The target is UDP-N-acetylglucosamine kinase.

Target sequence: MNKIYFISGVNGVGKTSIMPHLKVVLPVRKFEIHDFDERGVPGNADGRWRISETKYWVEEGIKLAQENKSLIICGFVKPADFQELLSNKDIKIVLIFLDARPEVIRQRLTGRYSKDGYFNESQTVIGKPITVFIDGNIYISGQMKRVFEDLNSPIIDTSDLTPEEVAKKVIEFI

Starting binder sequence: MVKTIDEQARPLLERLERIAEEYPEAREEAERAMRRVRLGARLPRDLAEFPSFDVAESVARFKKLFGGVIAEVAAEGKRRRR

The two are predicted to dock like this:
């Protein structure tokens, strides 16, 4: 049965770094693998954009199912972003959550934004200290983990795994 | 239709590429700035995951910041030209 898979998580958990590894293993005749953000993030993106983009990808997955293909989307989504689509019995949506320990998220994001010269630029672009943004990712990840657990979605702890190892665990649920 | 963050970063990268072509003496600085523009554009996209951040304000700050960086690279190319 063809399904629509969303592999979600906050910044720092490896949502897109697993994509090349999934593409190596999964047959192209049966799967399409896309980055949630690949159509572009609008310069005024907000929660309404995320709901609308989630709907777009679900509709694409429905079209692909008619062609005997499953869709895999890597990117940030919450169960609430699906609205009524998640409860529709005719649509086979599988949610998978990529998790990491708070100190690992902090370490990965600090490394991303703390290079010489770039750290000050990052705070200028944010308009706040970078630590506010990093703490936000840690907080949201904890909240999302509980929401995904309440839905009995798979939770994959990426803290000590390479992107290839994460992809292998993701495949166990496909 | 609202321009994407990457569409808003593209003119900055194109300006830097033209500077590198016009001022070969500043090519390394222009290429370094292009890498910084690409990294800098990542942040508003990352902020889009949080409702408490204003992505449009972040993009505006990004463009203003790198507009200044581009002007400095161009000025360096002119100085090195003779």

All structures and effects described here are computed predictions, and none has been checked by experiment.

## Round 1

What does Phe50Tyr do in the binder loop after helix 2?

Result: The variant is predicted to bind much more weakly. Phe50 rests against the target's Phe133, Asn137 and Ile140, but with tyrosine no reliable complex emerges. The added hydroxyl may be crowded, or buried without a hydrogen-bond partner.

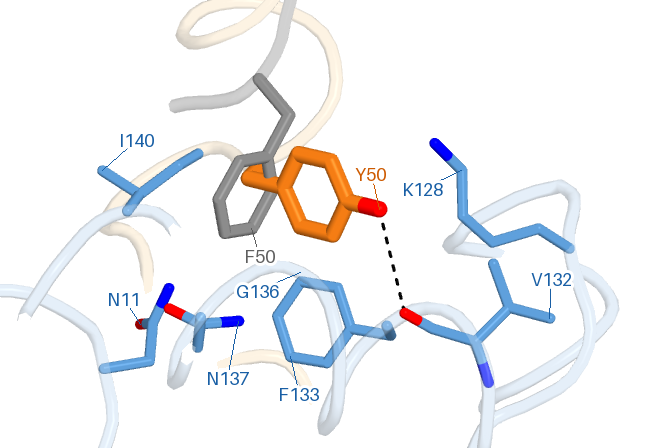
Phe50Tyr, old side chain gray and new orange, near target Phe133, Asn137 and Ile140 in blue. The close-ups each come from a single predicted structure, whose polar contacts are dashed; a bond that most other predictions lack is treated as absent in the text.

## Round 2

How does Ser58Ala, in binder helix 3, compare?

Result: It is predicted to bind more tightly and becomes the parent sequence for further mutation. Serine hydrogen-bonds to the backbone of target Val125, whereas alanine packs against that residue. Binder Val55 loses contact with target Gly43. Nonpolar packing and alanine's preference for helices may outweigh these losses.

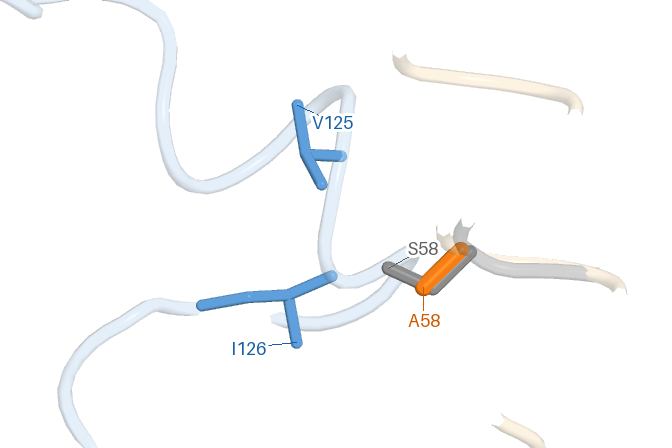
Ser58Ala beside target Val125 and Ile126.

## Round 3

What follows from Arg36Lys + Ala48Gly, both in helix 2?

Result: Predicted binding is far weaker, and the binder's placement becomes uncertain. Arg36 forms a salt bridge with target Glu121, while Ala48 only grazes target Val41, Ala45 and Arg50. Lysine's shorter reach or glycine's loosening of the helix could be responsible.

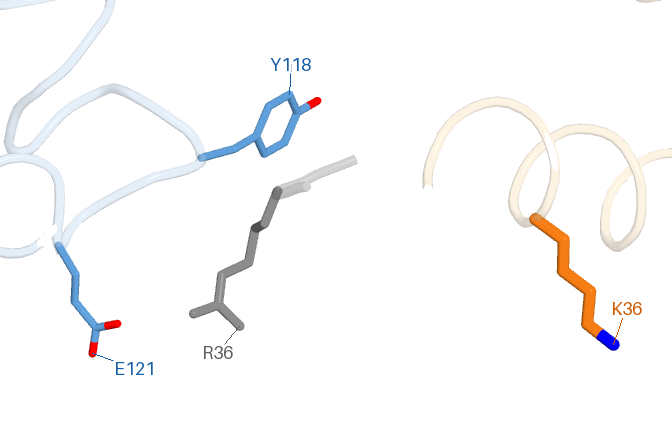
Arg36Lys overlaid on the parent pose, with target Tyr118 and Glu121.

## Round 4

What happens when Glu49Gln removes a charge from helix 2?

Result: Predicted binding is about the same, so the parent sequence stays. Glutamine keeps the hydrogen bond to target Asn11 and the contact with Phe76, but gives up the salt bridge to Lys15. That charge pair apparently contributes little overall.

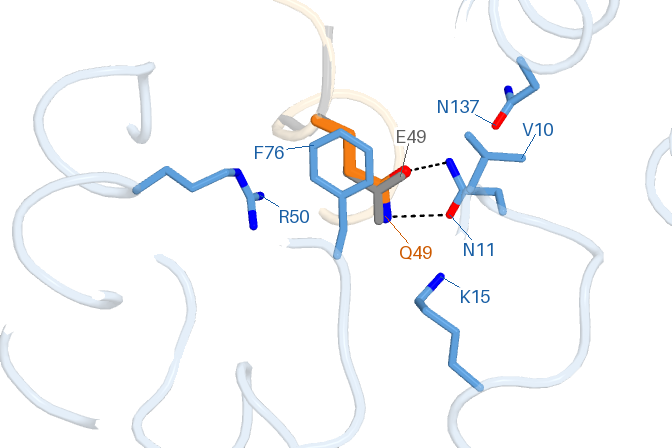
Glu49Gln among target Asn11, Lys15 and Phe76.

## Round 5

How does the binder fare with Val2Leu + Leu43Asp?

Result: It is predicted to bind much more weakly, with no dependable docking. Val2, in the opening loop, touches target Gly43 and Asn44. Leu43, in helix 2, nestles among target Tyr113, Ser122, Val125, Ile126 and Phe133. Burying a charge in that largely hydrophobic patch is probably costly, though the mutations are not separated.

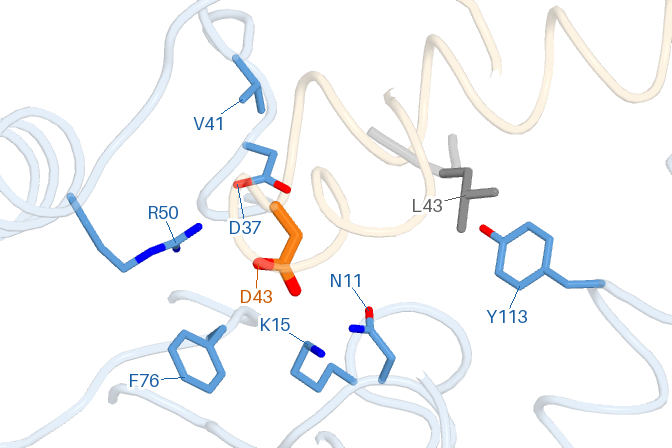
Leu43Asp overlaid on the parent pose, with target Asn11, Phe76 and Tyr113.

## Round 6

What is the effect of Leu39Gln in helix 2?

Result: Much weaker binding is predicted, and no trustworthy arrangement is found. Leu39 lies against the target's Tyr113 and Tyr118. Those aromatic rings likely suit a hydrocarbon side chain better than an amide, which must shed water to pack there.

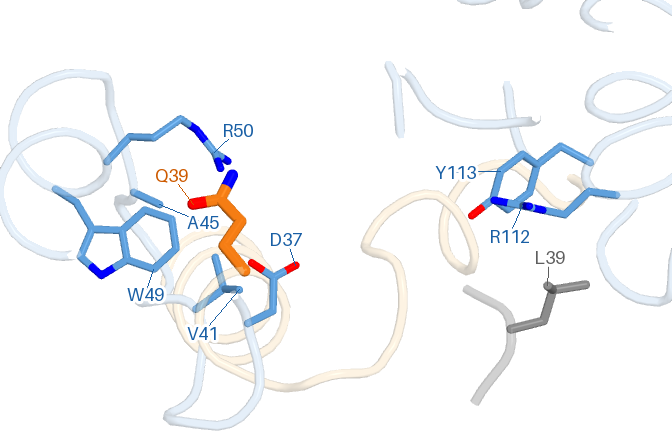
Leu39Gln overlaid on the parent pose, with target Arg112 and Tyr113.

## Round 7

What do Arg32Lys + Asp46Glu do in helix 2?

Result: The pair is predicted to bind more tightly and is carried forward. Binder position 32 makes no lasting target contact before or after. Like aspartate, Glu46 forms a salt bridge with target Arg112, hydrogen-bonds to Tyr113 and touches Asn11 and Phe133, but a backbone hydrogen bond to Asn11 disappears. The contacts do not explain the gain, which could come from either mutation.

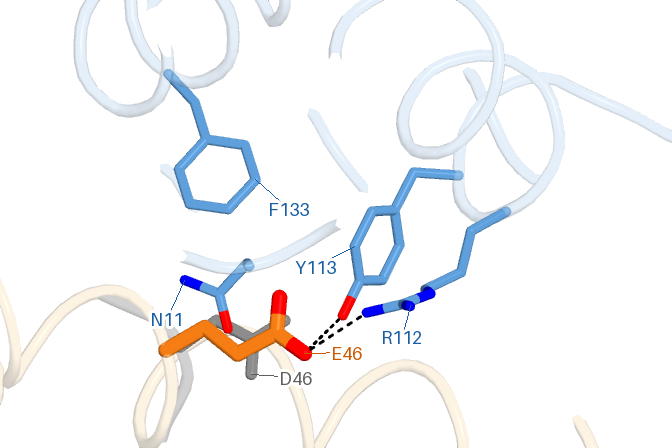
Asp46Glu with target Asn11, Arg112, Tyr113 and Phe133.

## Round 8

Where does Leu47Met + Ala48Asp, further along helix 2, lead?

Result: This variant is predicted to bind far more weakly and cannot be placed reliably. Leu47 packs against target Ile126 and Phe133, and the backbone of Ala48 hydrogen-bonds to target Arg50. Methionine may fit less snugly, or aspartate may disturb the helix.

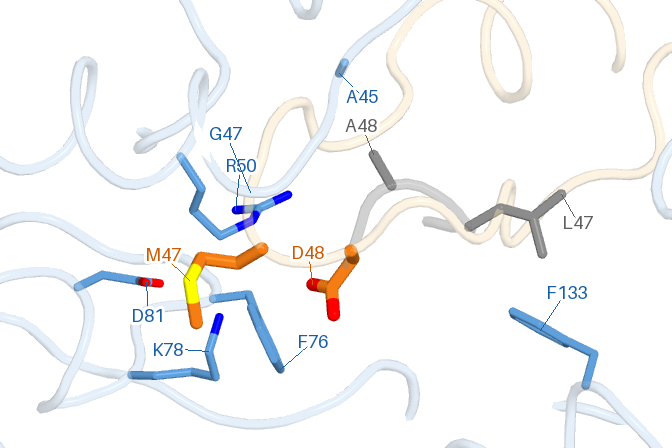
Leu47Met + Ala48Asp overlaid on the parent pose, with target Arg50, Phe76 and Phe133.

## Round 9

What about Leu43Thr by itself?

Result: The binder is predicted to bind much more weakly, without a convincing complex. Threonine is shorter and more polar than leucine, and probably cannot fill the patch around target Tyr113, Val125, Ile126 and Phe133. Even an uncharged replacement here is enough to disrupt the modelled interface.

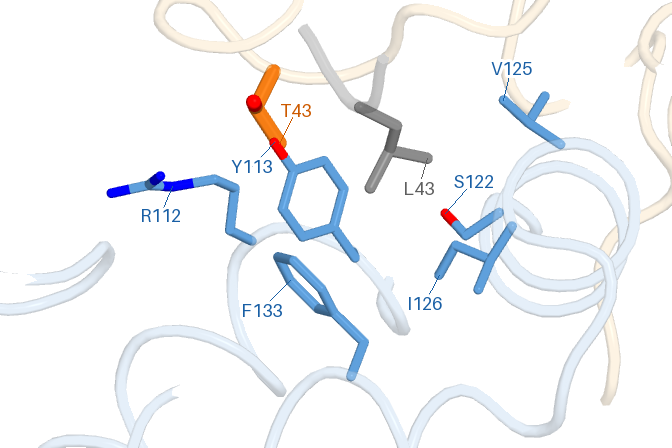
Leu43Thr overlaid on the parent pose, with target Tyr113, Val125, Ile126 and Phe133.

## Round 10

How does helix 2 respond to Arg42Lys + Leu47Tyr?

Result: Predicted binding weakens greatly, leaving the docking unresolved. Binder Arg42 lies against target Arg112, and lysine would preserve that meeting of like charges. Tyrosine may be too bulky for Leu47's place beside target Ile126 and Phe133, but neither mutation is tried alone.

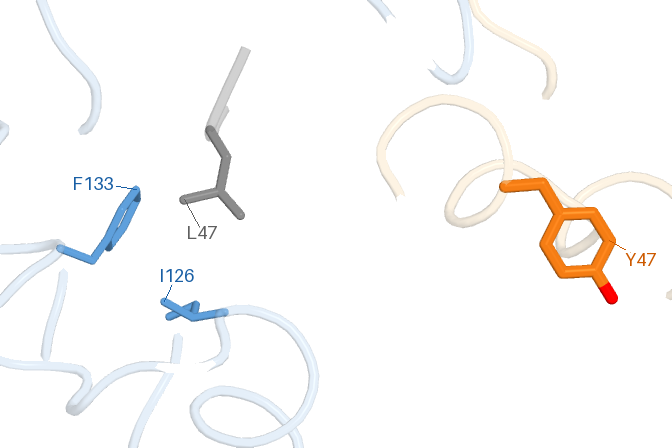
Leu47Tyr overlaid on the parent pose, with target Ile126 and Phe133.

## Round 11

What comes of Leu65Asn + Phe66Arg in helix 3?

Result: The variant is predicted to bind far more weakly, and its position is unclear. Both original residues touch target Glu121, and Leu65 also meets Thr124. Arginine could in principle pair with that glutamate, but losing two hydrophobic side chains may undermine the interface or the binder's own fold.

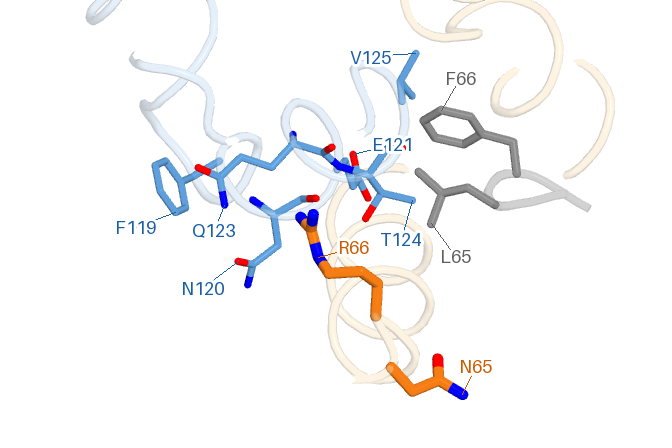
Leu65Asn + Phe66Arg overlaid on the parent pose, with target Glu121 and Thr124.

## Round 12

What does Gly40Asp + Leu43Gln change in helix 2?

Result: Much weaker binding is predicted, with no credible bound structure. Gly40 just brushes target Val125, so aspartate could crowd that spot. Glutamine brings polarity into Leu43's hydrophobic patch, consistent with the earlier losses there, although its share is unknown.

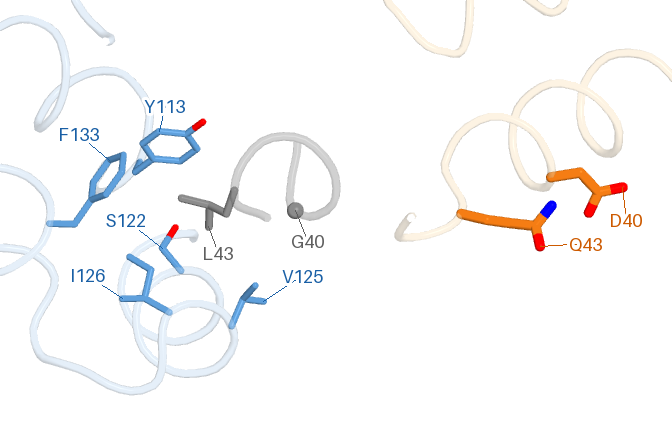
Gly40Asp + Leu43Gln overlaid on the parent pose, with target Tyr113, Val125 and Phe133.

## Round 13

What happens with Ile5Val + Phe50Met, in helix 1 and the loop after helix 2?

Result: This design is predicted to bind more tightly and becomes the parent sequence. Val5 retains isoleucine's packing and backbone hydrogen bond with target Val41. Met50 keeps target Phe133, Asn137 and Ile140 and adds Gly136. Meanwhile, binder Leu47 loses target Ile126, and binder Glu49 nears the like-charged target Asp37. Flexible, nonpolar methionine may fit better than either aromatic residue, but the gain belongs to the pair.

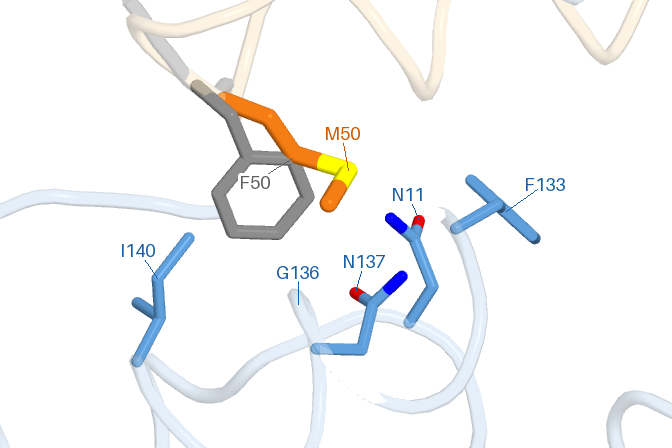
Phe50Met with target Phe133, Gly136, Asn137 and Ile140.

## Round 14

How does a nonpolar side chain fare in Glu49Leu?

Result: Predicted binding is essentially unchanged, and the mutation is not kept. Leucine still touches target Phe76, but loses the bonds to Asn11 and Lys15 and the unfavorable approach to Asp37. These changes may offset each other, as may shifts elsewhere: binder Leu47 regains target Ile126, for example, while binder Met50 loses target Asn137.

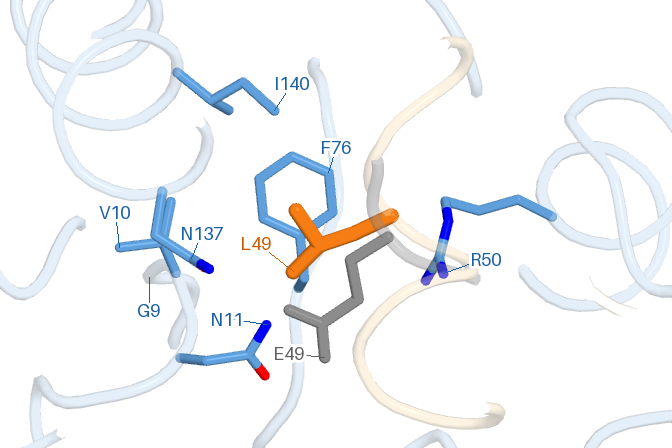
Glu49Leu near target Asn11, Arg50 and Phe76.

## Round 15

What does Val5Tyr do in helix 1?

Result: It is predicted to bind much more weakly. Tyrosine still touches target Val41, but the backbone hydrogen bond is gone. Binder Val55, Ala56 and Val59 also lose contacts with target Ala45, Asn44 and Gly43, respectively. The large ring seems to push this target loop away, which new contacts with target Ile126 and Val132 do not offset.

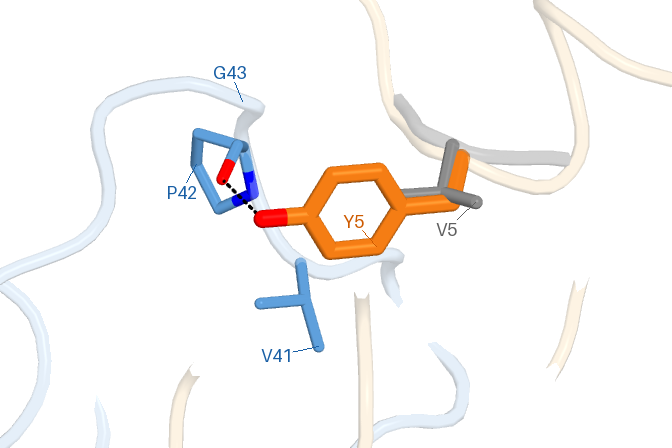
Val5Tyr beside target Val41, Pro42 and Gly43.

## Round 16

How does Leu39Gln + Arg61Gly, spanning helices 2 and 3, turn out?

Result: Predicted binding is far weaker, with no well-defined complex. Arg61 hydrogen-bonds to the backbone of target Thr124, Val125 and Ile126, which a glycine has no side chain to do. However, Leu39Gln alone already causes a large loss, so Arg61's contribution remains unknown.

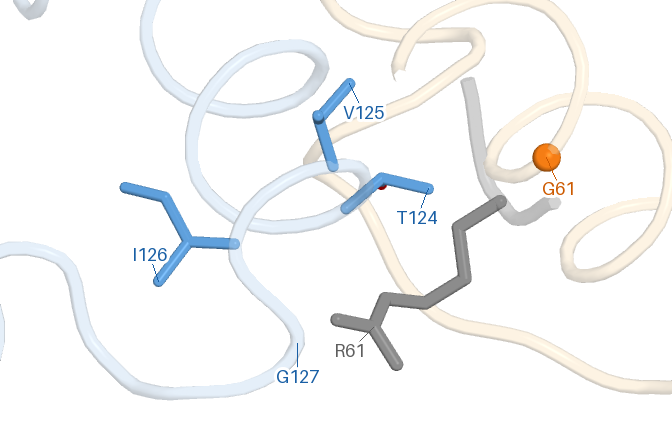
Arg61Gly overlaid on the parent pose, with target Thr124, Val125, Ile126 and Gly127.

## Round 17

What is the effect of Arg45Gln + Glu49Ala in helix 2?

Result: The variant is predicted to bind about as tightly, so the parent sequence stands. Gln45 touches target Val41 as arginine does. Ala49 keeps target Phe76 while shedding glutamate's polar interactions, both favorable and unfavorable. Neither original charge appears essential.

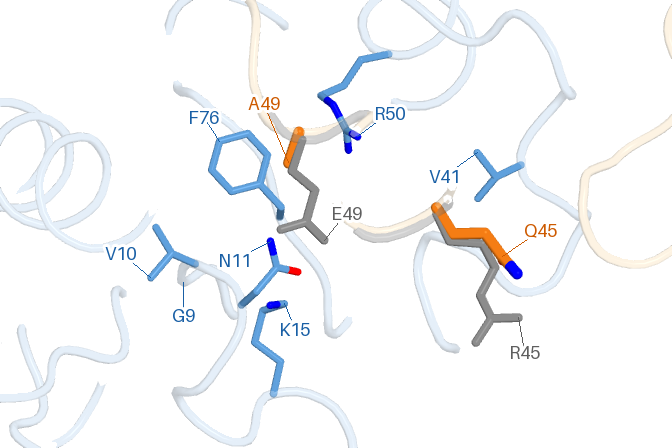
Arg45Gln + Glu49Ala with target Asn11, Lys15, Val41 and Phe76.

## What the predictions favor

The best design comes from round 13 and carries Ile5Val + Arg32Lys + Asp46Glu + Phe50Met + Ser58Ala. It is predicted to bind much more tightly than the starting binder, with a confidently modelled interface.

Final sequence: MVKTVDEQARPLLERLERIAEEYPEAREEAEKAMRRVRLGARLPRELAEMPSFDVAEAVARFKKLFGGVIAEVAAEGKRRRR

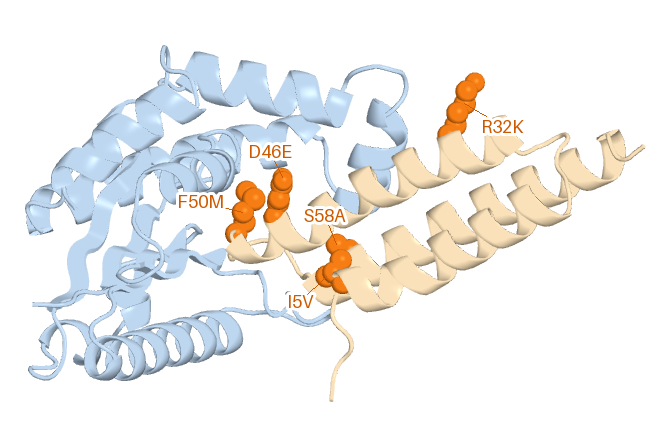
The final complex, with the target pale blue, the binder pale orange and mutated side chains as orange spheres.

The predictions favor hydrophobic packing on the target's helical surface: binder Leu39 against target Tyr113 and Tyr118, and binder Leu43 among target Tyr113, Val125, Ile126 and Phe133. The binder is also well served by methionine or phenylalanine at 50, alanine at 58, and an acidic residue at 46 facing target Arg112. Position 5 suits valine or isoleucine, which preserve the backbone bond to target Val41.

Binder Arg36, Leu47, Ala48, Arg61, Leu65 and Phe66 are prudent to retain, though they are only changed in pairs. Position 49 accepts varied side chains, and 45 tolerates glutamine alongside Ala49. The changes to avoid are polar residues at binder positions 39 and 43, and tyrosine at 5 or 50.